User: A helical tryptophan sits in the site of interest on my target, a bacterial DUF433 domain-containing protein. The binder is a nanobody, numbered sequentially along its chain.

Target: MGTLDQHIDVTPGIVGGKPRIAGHRITVSDIVIWHDRMGKSADEIATEYDLSLSDIHAALAYYFDHRSEIDQTINDGREFLDALRKTTPSKLASKINQNRAA

Starting binder: DVQLVESGGGLVQPGGSLRLSCAASGHTPGLMIMGWFRQAPGKEREFIGAIVIFLDETYYAVSEKGRFTISRDNSKNTLYLQMNSLRPEDTAVYYCAAQRSFFGGNYPNDPDYWGQGTLVTVSS

Computed backbone of the complex, before any changes:
């Protein structure tokens, strides 16, 4: 019946509720990045990350059914990385000087 | 199944420069993030910066403005940290860390892989 249901989980609180491979933290978006952006074959991904070919193809099928949502998630990831650079500095000396000057 | 080995640490005088290397081996294809952390004695581990491999873009903690540069060679198996204008406060164990998945991971809070670290001592 719904064999994709056995491969893809969406769980509130796990990886922000992003679609993922069941039993793994690997998201559909990660599979799309490896496959479409980095040019890795399904066989390479399956071997490297200890996933079945069914897992990989289920993720790609899920992607095609939810393309705009998944593409948007990938693009927001880039914006998150830019924000990461801005939010991490509080651990370093320049933050200490700003606090003292107040 | 991924192993990270840092090298290039040592004793350097204030104002000096040092380049650290991190060699990755094992199942390295598909790593999405590699970066550097440091931990000074008695202090918490601090994020320095990272490269997001599939974007080929480097991100730094703000307080390291211009003194540290992260790069990766074309083989994609070695990460570098170039440190210039070193000060005694830079004395720390420097760690390389890596992440397999971008969205499924918790970088920089809980990277998938850590090296054993390389000691940098900045002293006269």
């Amino acid at each position: 019946m719904g064999t994709l249901d056995q491969h893809i989980d969406v769980t509130p609180g796990i990886v922000g509720g992003k679609p993922r491979i069941a039993g793994h933290r690997i998201t559909v978006s990660d599979i799309v990045i490896w496959h479409d952006r980095m040019g890795k074959s399904a066989d390479e991904i399956a071997t490297e990350y200890d996933l079945s070919l069914s897992d990989i193809h289920a993720a790609l099928a899920y992607y095609f059914d939810h393309r705009s949502e998944i593409d948007q998630t990938i693009n927001d990831g880039r914006e998150f990385l830019d924000a990461l650079r801005k939010t991490t500095p509080s651990k370093l000396a320049s933050k200490i000087n700003q606090n003292r000057a107040a | 199944d991924v192993q990270l080995v840092e090298s290039g640490g040592g004793l350097v005088q204030p104002g000096g420069s040092l380049r650290l290397s991190c060699a990755a081996s094992g199942h390295t294809p598909g790593l999405m993030i590699m970066g550097w952390f440091r931990q000074a004695p008695g202090k918490e581990r601090e994020f320095i910066g990272a490269i997001v491999i599939f974007l080929d873009e480097t991100y730094y903690a703000v307080s390291e403005k211009g003194r540290f540069t992260i790069s990766r060679d074309n083989s994609k198996n070695t990460l570098y940290l170039q440190m210039n204008s070193l000060r005694p406060e830079d004395t720390a164990v420097y760690y390389c860390a890596a992440q397999r998945s971008f969205f499924g991971g918790n970088y920089p809070n809980d990277p998938d892989y850590w090296g054993q670290g390389t000691l940098v001592t900045v002293s006269s």

How should I read the comparisons?

Model: Every structure and binding effect here is inferred by computation, not observed. Each variant is compared with the template, meaning the best design so far.

User: Which way does F54→V, in CDR2, shift affinity?

Model: Downward; affinity likely drops. The phenylalanine rests against target I33 and M38. The variant has no reliable pose, but valine is probably too short to cover that nonpolar patch.

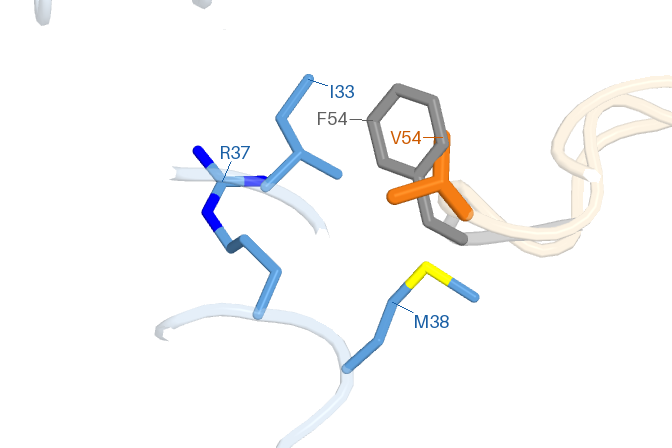
F54→V overlaid on the template's pose, with the old side chain gray, the new one orange, and target I33, R37 and M38 blue. Dashes in these pictures mark polar contacts in a single prediction; the discussion ignores those that don't recur across predictions.

User: Is binding impaired by R100→N, in CDR3?

Model: Yes, it is predicted to suffer. Arginine lies against target Y49. Asparagine's placement is uncertain, though it may lack the reach to do likewise.

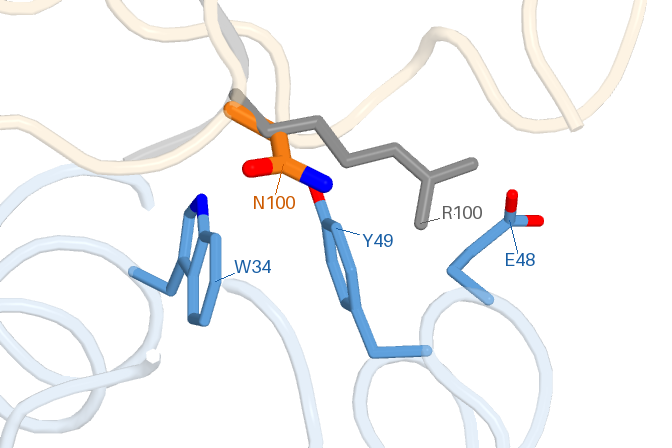
R100→N near target W34, E48 and Y49.

User: Should F103→R, in CDR3, bind worse than the template?

Model: Yes, far worse, by prediction. The ring nestles among target K18, T27, S29, I33, T73 and I74, while the backbone hydrogen-bonds to target D30. No dependable pose emerges for arginine, whose charge plausibly fits badly in a pocket beside a lysine.

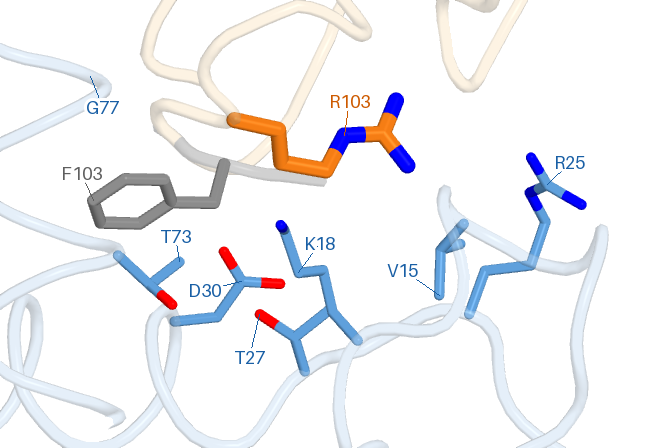
F103→R among target K18, R25, T27, D30 and T73.

User: Does M32→Q, in CDR1, improve binding?

Model: No, predicted binding declines. Methionine fits against target D30, I33 and W34. Glutamine's contacts are unresolved, but its polar amide seems a poor partner for isoleucine and tryptophan.

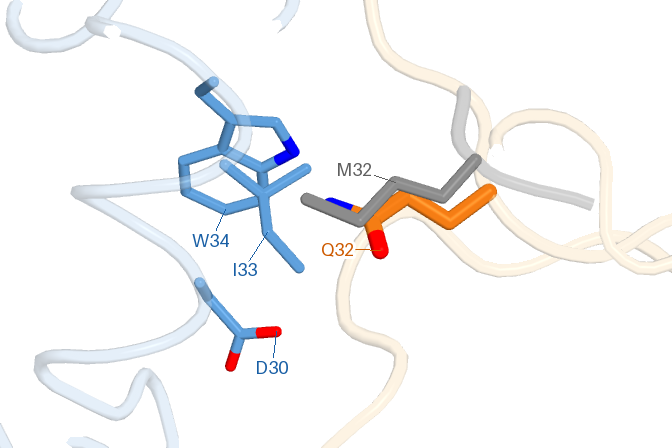
M32→Q beside target D30, I33 and W34.

User: Where does P108→L, in CDR3, move affinity?

Model: Likely downward. Proline only grazes target L84, and the variant cannot be placed confidently, so contacts explain little. Proline's rigidity may help shape the loop.

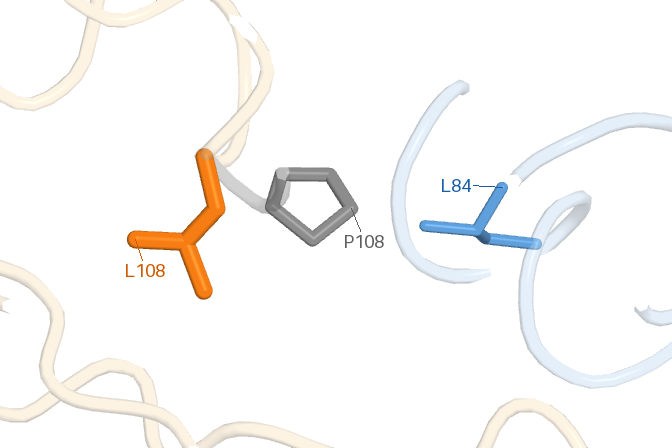
P108→L beside target L84.

User: Does L55→F, in CDR2, impair binding?

Model: Yes, modelled binding weakens. Leucine just brushes target R37, and with no trustworthy pose for phenylalanine, the cause is unclear.

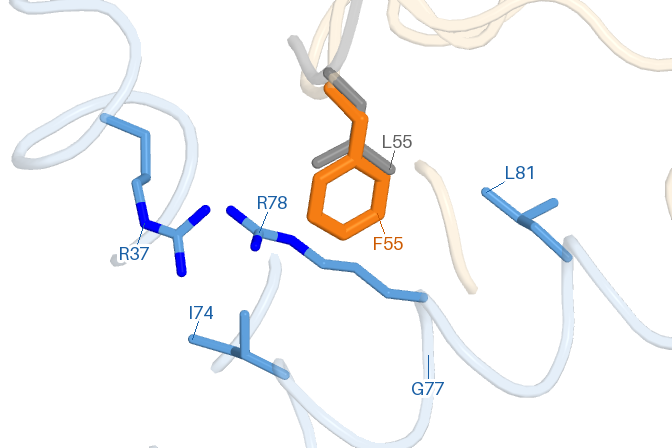
L55→F overlaid on the template's pose, near target R37, I74 and L81.

User: Should M32→V bind worse than the template?

Model: No, it should bind about the same, so methionine stays. Valine trades contacts with target D30, I33 and W34 for target M38, and binder R100 gains a backbone hydrogen bond to target W34. These gains may offset the losses.

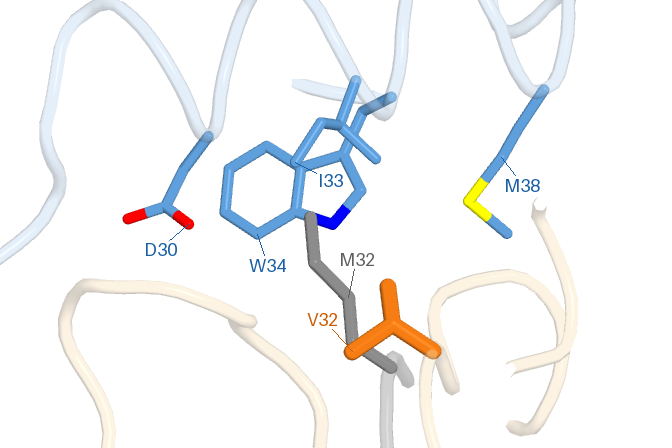
M32→V near target D30, I33, W34 and M38.

User: Is M32→K an improvement?

Model: No, predicted binding falls sharply. No credible pose replaces methionine's packing on target D30, I33 and W34. Alongside glutamine and valine, this suggests a nonpolar position where burying a positive charge is especially costly.

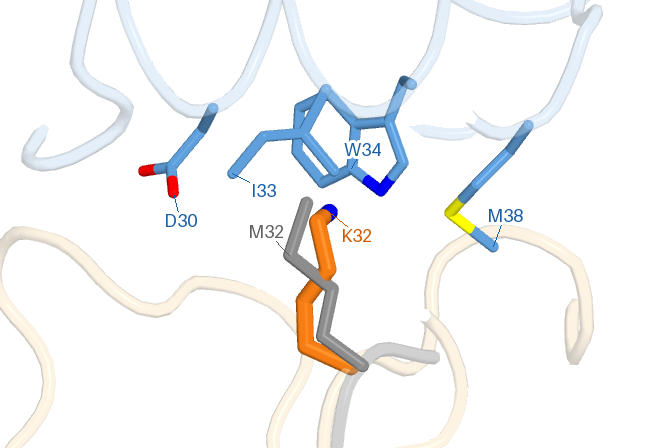
M32→K overlaid on the template's pose, near target D30, I33, W34 and M38.

User: Which direction does affinity take with G104→L, in CDR3?

Model: Steeply downward, in the prediction. Glycine's backbone hydrogen-bonds to target R25 and D30. The variant's geometry is uncertain, but such a close approach probably leaves no room for leucine.

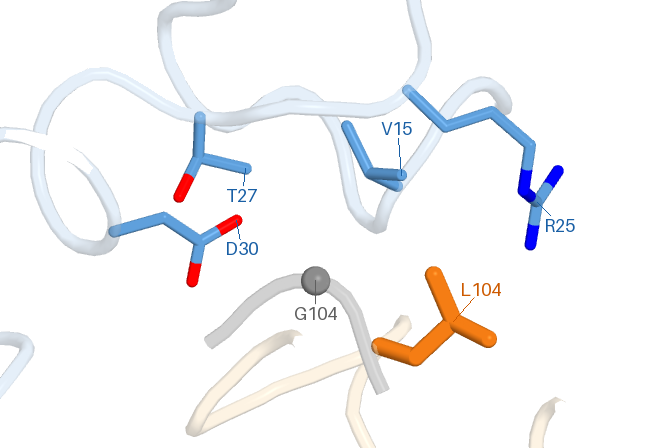
G104→L near target V15, R25, T27 and D30.

User: Is binding hurt by V52→L, in CDR2?

Model: Yes, it is expected to weaken. Valine has no persistent target contact in the template and leucine yields no settled pose, so contacts leave this unexplained.

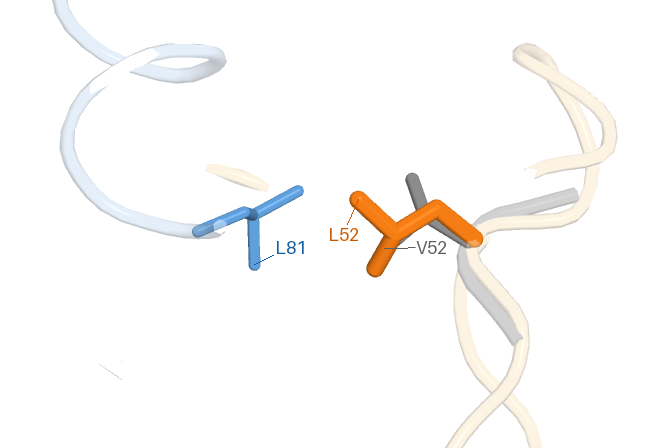
V52→L overlaid on the template's pose, near target L81.

User: Should G105→Y, in CDR3, fall behind the template?

Model: Yes, its computed binding is worse. Glycine skims target R25. Tyrosine cannot be located reliably, though its bulk might crowd the loop.

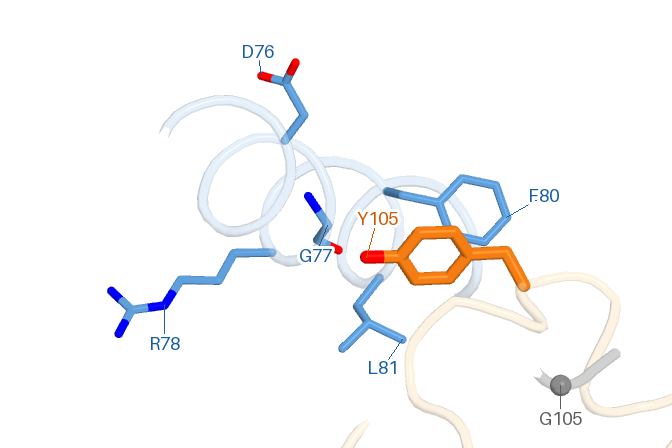
G105→Y overlaid on the template's pose, near target G77, F80 and L81.

User: Does F103→Q bind better?

Model: No, predicted binding declines. The ring's pocket, including target I33 and I74, has no assured occupant in this variant. Since arginine also loses, the pocket appears to prefer a large nonpolar group.

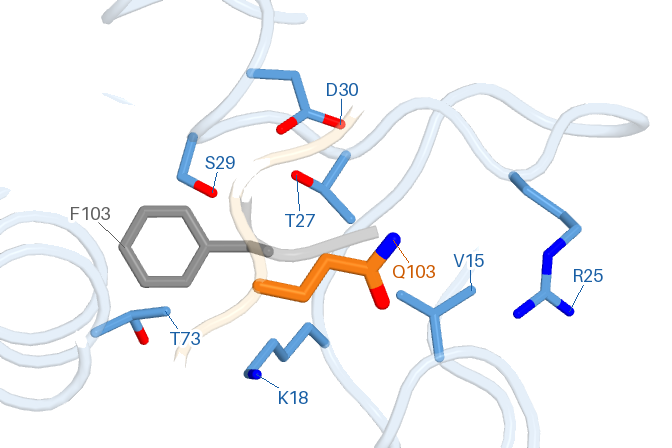
F103→Q among target K18, T27, S29, D30 and T73.

User: How does Y59→V, in CDR2, shift affinity?

Model: In neither direction; it is likely unchanged, and tyrosine stays. Tyrosine contacts target L81, whereas valine, in a shifted pose, meets target L81, L84 and R85. Binder V62 also gains packing and a backbone-to-backbone hydrogen bond with target R85. Extra contacts need not mean a better design.

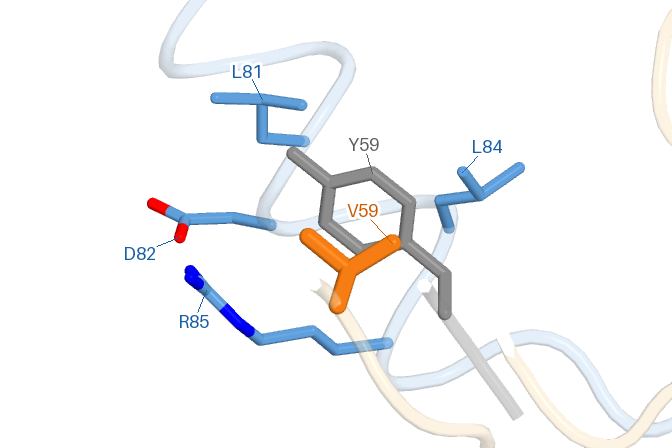
Y59→V near target L81, L84 and R85.

User: Is binding impaired by G105→D?

Model: Yes, according to the prediction. Glycine's light touch on target R25 gives way to an uncertain pose, with no evident salt bridge. As tyrosine also loses, the loop may need glycine's smallness or flexibility.

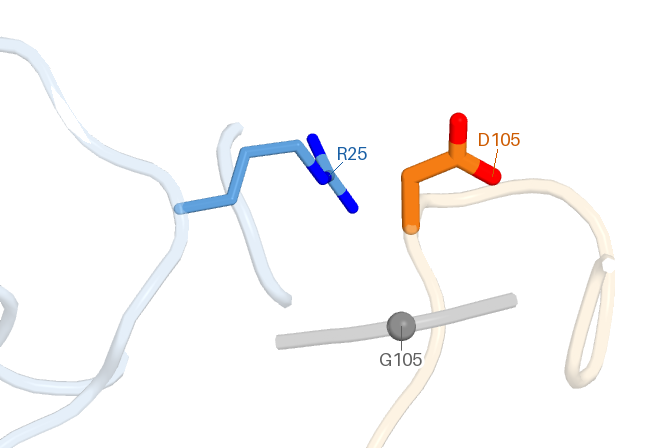
G105→D overlaid on the template's pose, near target R25.

User: Should V52→Y bind worse than the template?

Model: Yes, worse binding is expected. There is no stable valine contact to lose and no clear tyrosine pose. With leucine also losing, space here may be limited.

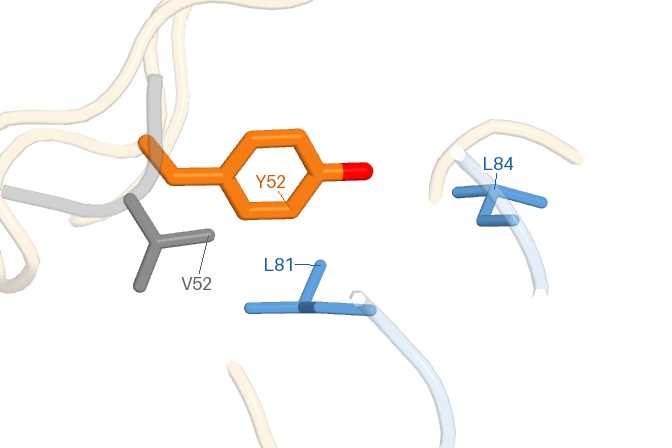
V52→Y near target L81 and L84.

User: Does P29→S, in CDR1, improve binding?

Model: Yes, predicted binding improves, and this variant becomes the template. Proline hardly reaches target K40 and E48, while serine hydrogen-bonds to that lysine. A small polar residue plausibly suits this charged patch.

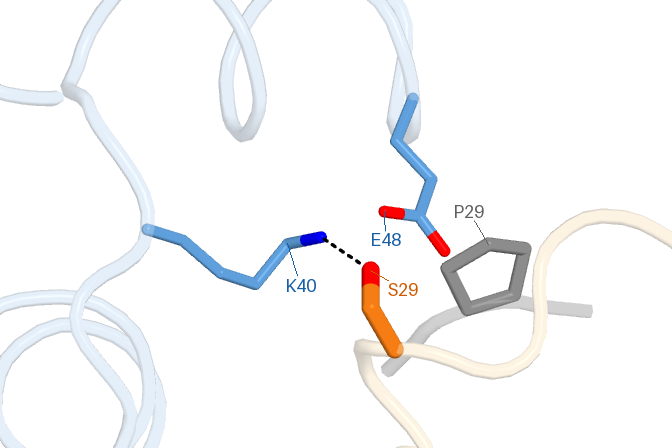
P29→S beside target K40 and E48.

User: Which way does G30→F, in CDR1, shift affinity?

Model: Upward; affinity likely rises, and the mutation joins P29→S in the template. The backbone hydrogen bond to target W34 survives, and the new ring settles against target W34, K40, E44, I45, E48 and Y49. The pose adjusts, and binder H27 gains a hydrogen bond to target E48. The ring probably fills a partly aromatic hollow that glycine leaves empty.

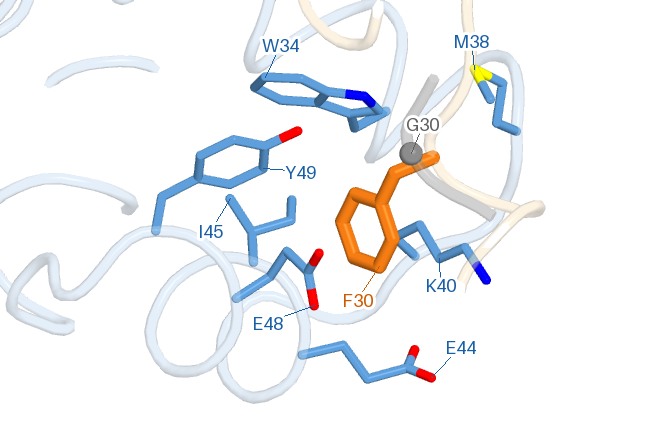
G30→F among target W34, K40, E44, I45, E48 and Y49.

User: Is binding impaired by Y107→F, in CDR3?

Model: Not at all; it is predicted to strengthen, so the template takes this mutation too. Tyrosine makes only glancing contact with target F80 and A83, whereas phenylalanine packs against target F80. Losing the hydroxyl may let the ring sit closer to this nonpolar surface.

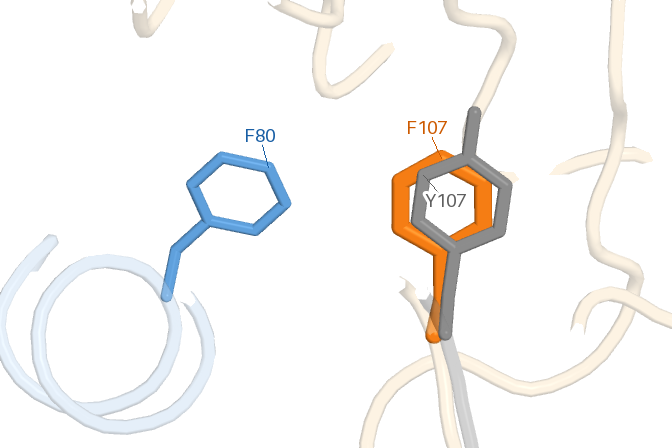
Y107→F beside target F80.

User: Should F54→M bind worse than this template?

Model: Yes, its computed binding is far worse, so phenylalanine stays. The ring now lies against target I33 and I74. Methionine, in an altered pose, keeps target I33 but exchanges I74 for R37. Together with valine's result, this suggests that a broad, rigid ring matters beyond hydrophobicity alone.

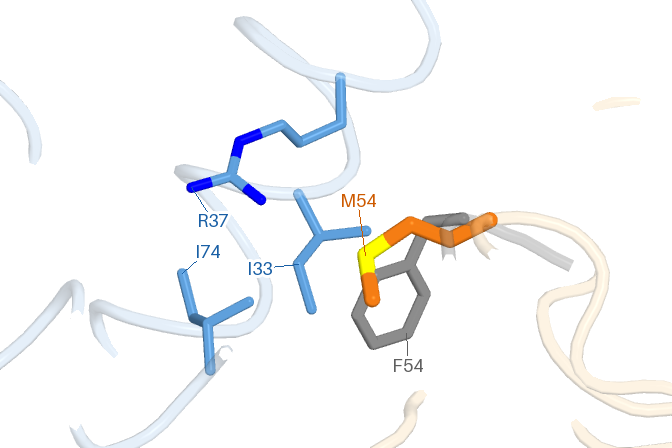
F54→M near target I33, R37 and I74.

User: Which design is best overall?

Model: The one carrying P29→S, G30→F and Y107→F. It is predicted to bind far better than the start, with moderate confidence in its modelled interface.

Its sequence: DVQLVESGGGLVQPGGSLRLSCAASGHTSFLMIMGWFRQAPGKEREFIGAIVIFLDETYYAVSEKGRFTISRDNSKNTLYLQMNSLRPEDTAVYYCAAQRSFFGGNFPNDPDYWGQGTLVTVSS

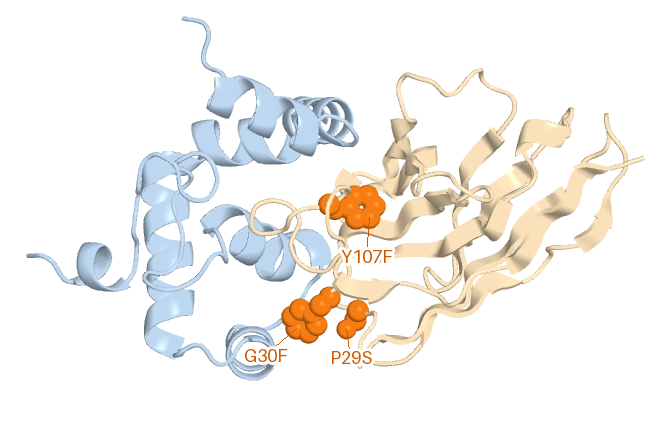
The final complex, with the target pale blue, the binder pale orange, and the side chains changed by P29→S, G30→F and Y107→F as orange spheres.

User: What does this target want from a binder?

Model: The predictions favor aromatic rings at several binder positions: F30 by target W34 and Y49, F103 between target T27, I33 and I74, F54 across target I33 and I74, and F107 on target F80. Binder Y59 and P108 extend the contact around target L84, although valine does about as well at 59 in the starting design.

They also favor a small hydrogen-bonding residue at binder 29 for target K40, and a nonpolar one, methionine or valine, at binder 32. Binder 100 suits a long arginine, which forms a salt bridge with target E48 in the final model. Binder residues 101 to 104 all hydrogen-bond to target D30, mostly through backbone contacts, so that loop's shape appears worth preserving.

On the binder, the predictions argue against polar or positively charged side chains at 32 and 103, giving up the ring at 54, shortening R100, enlarging V52 or L55, and replacing G104, G105 or P108.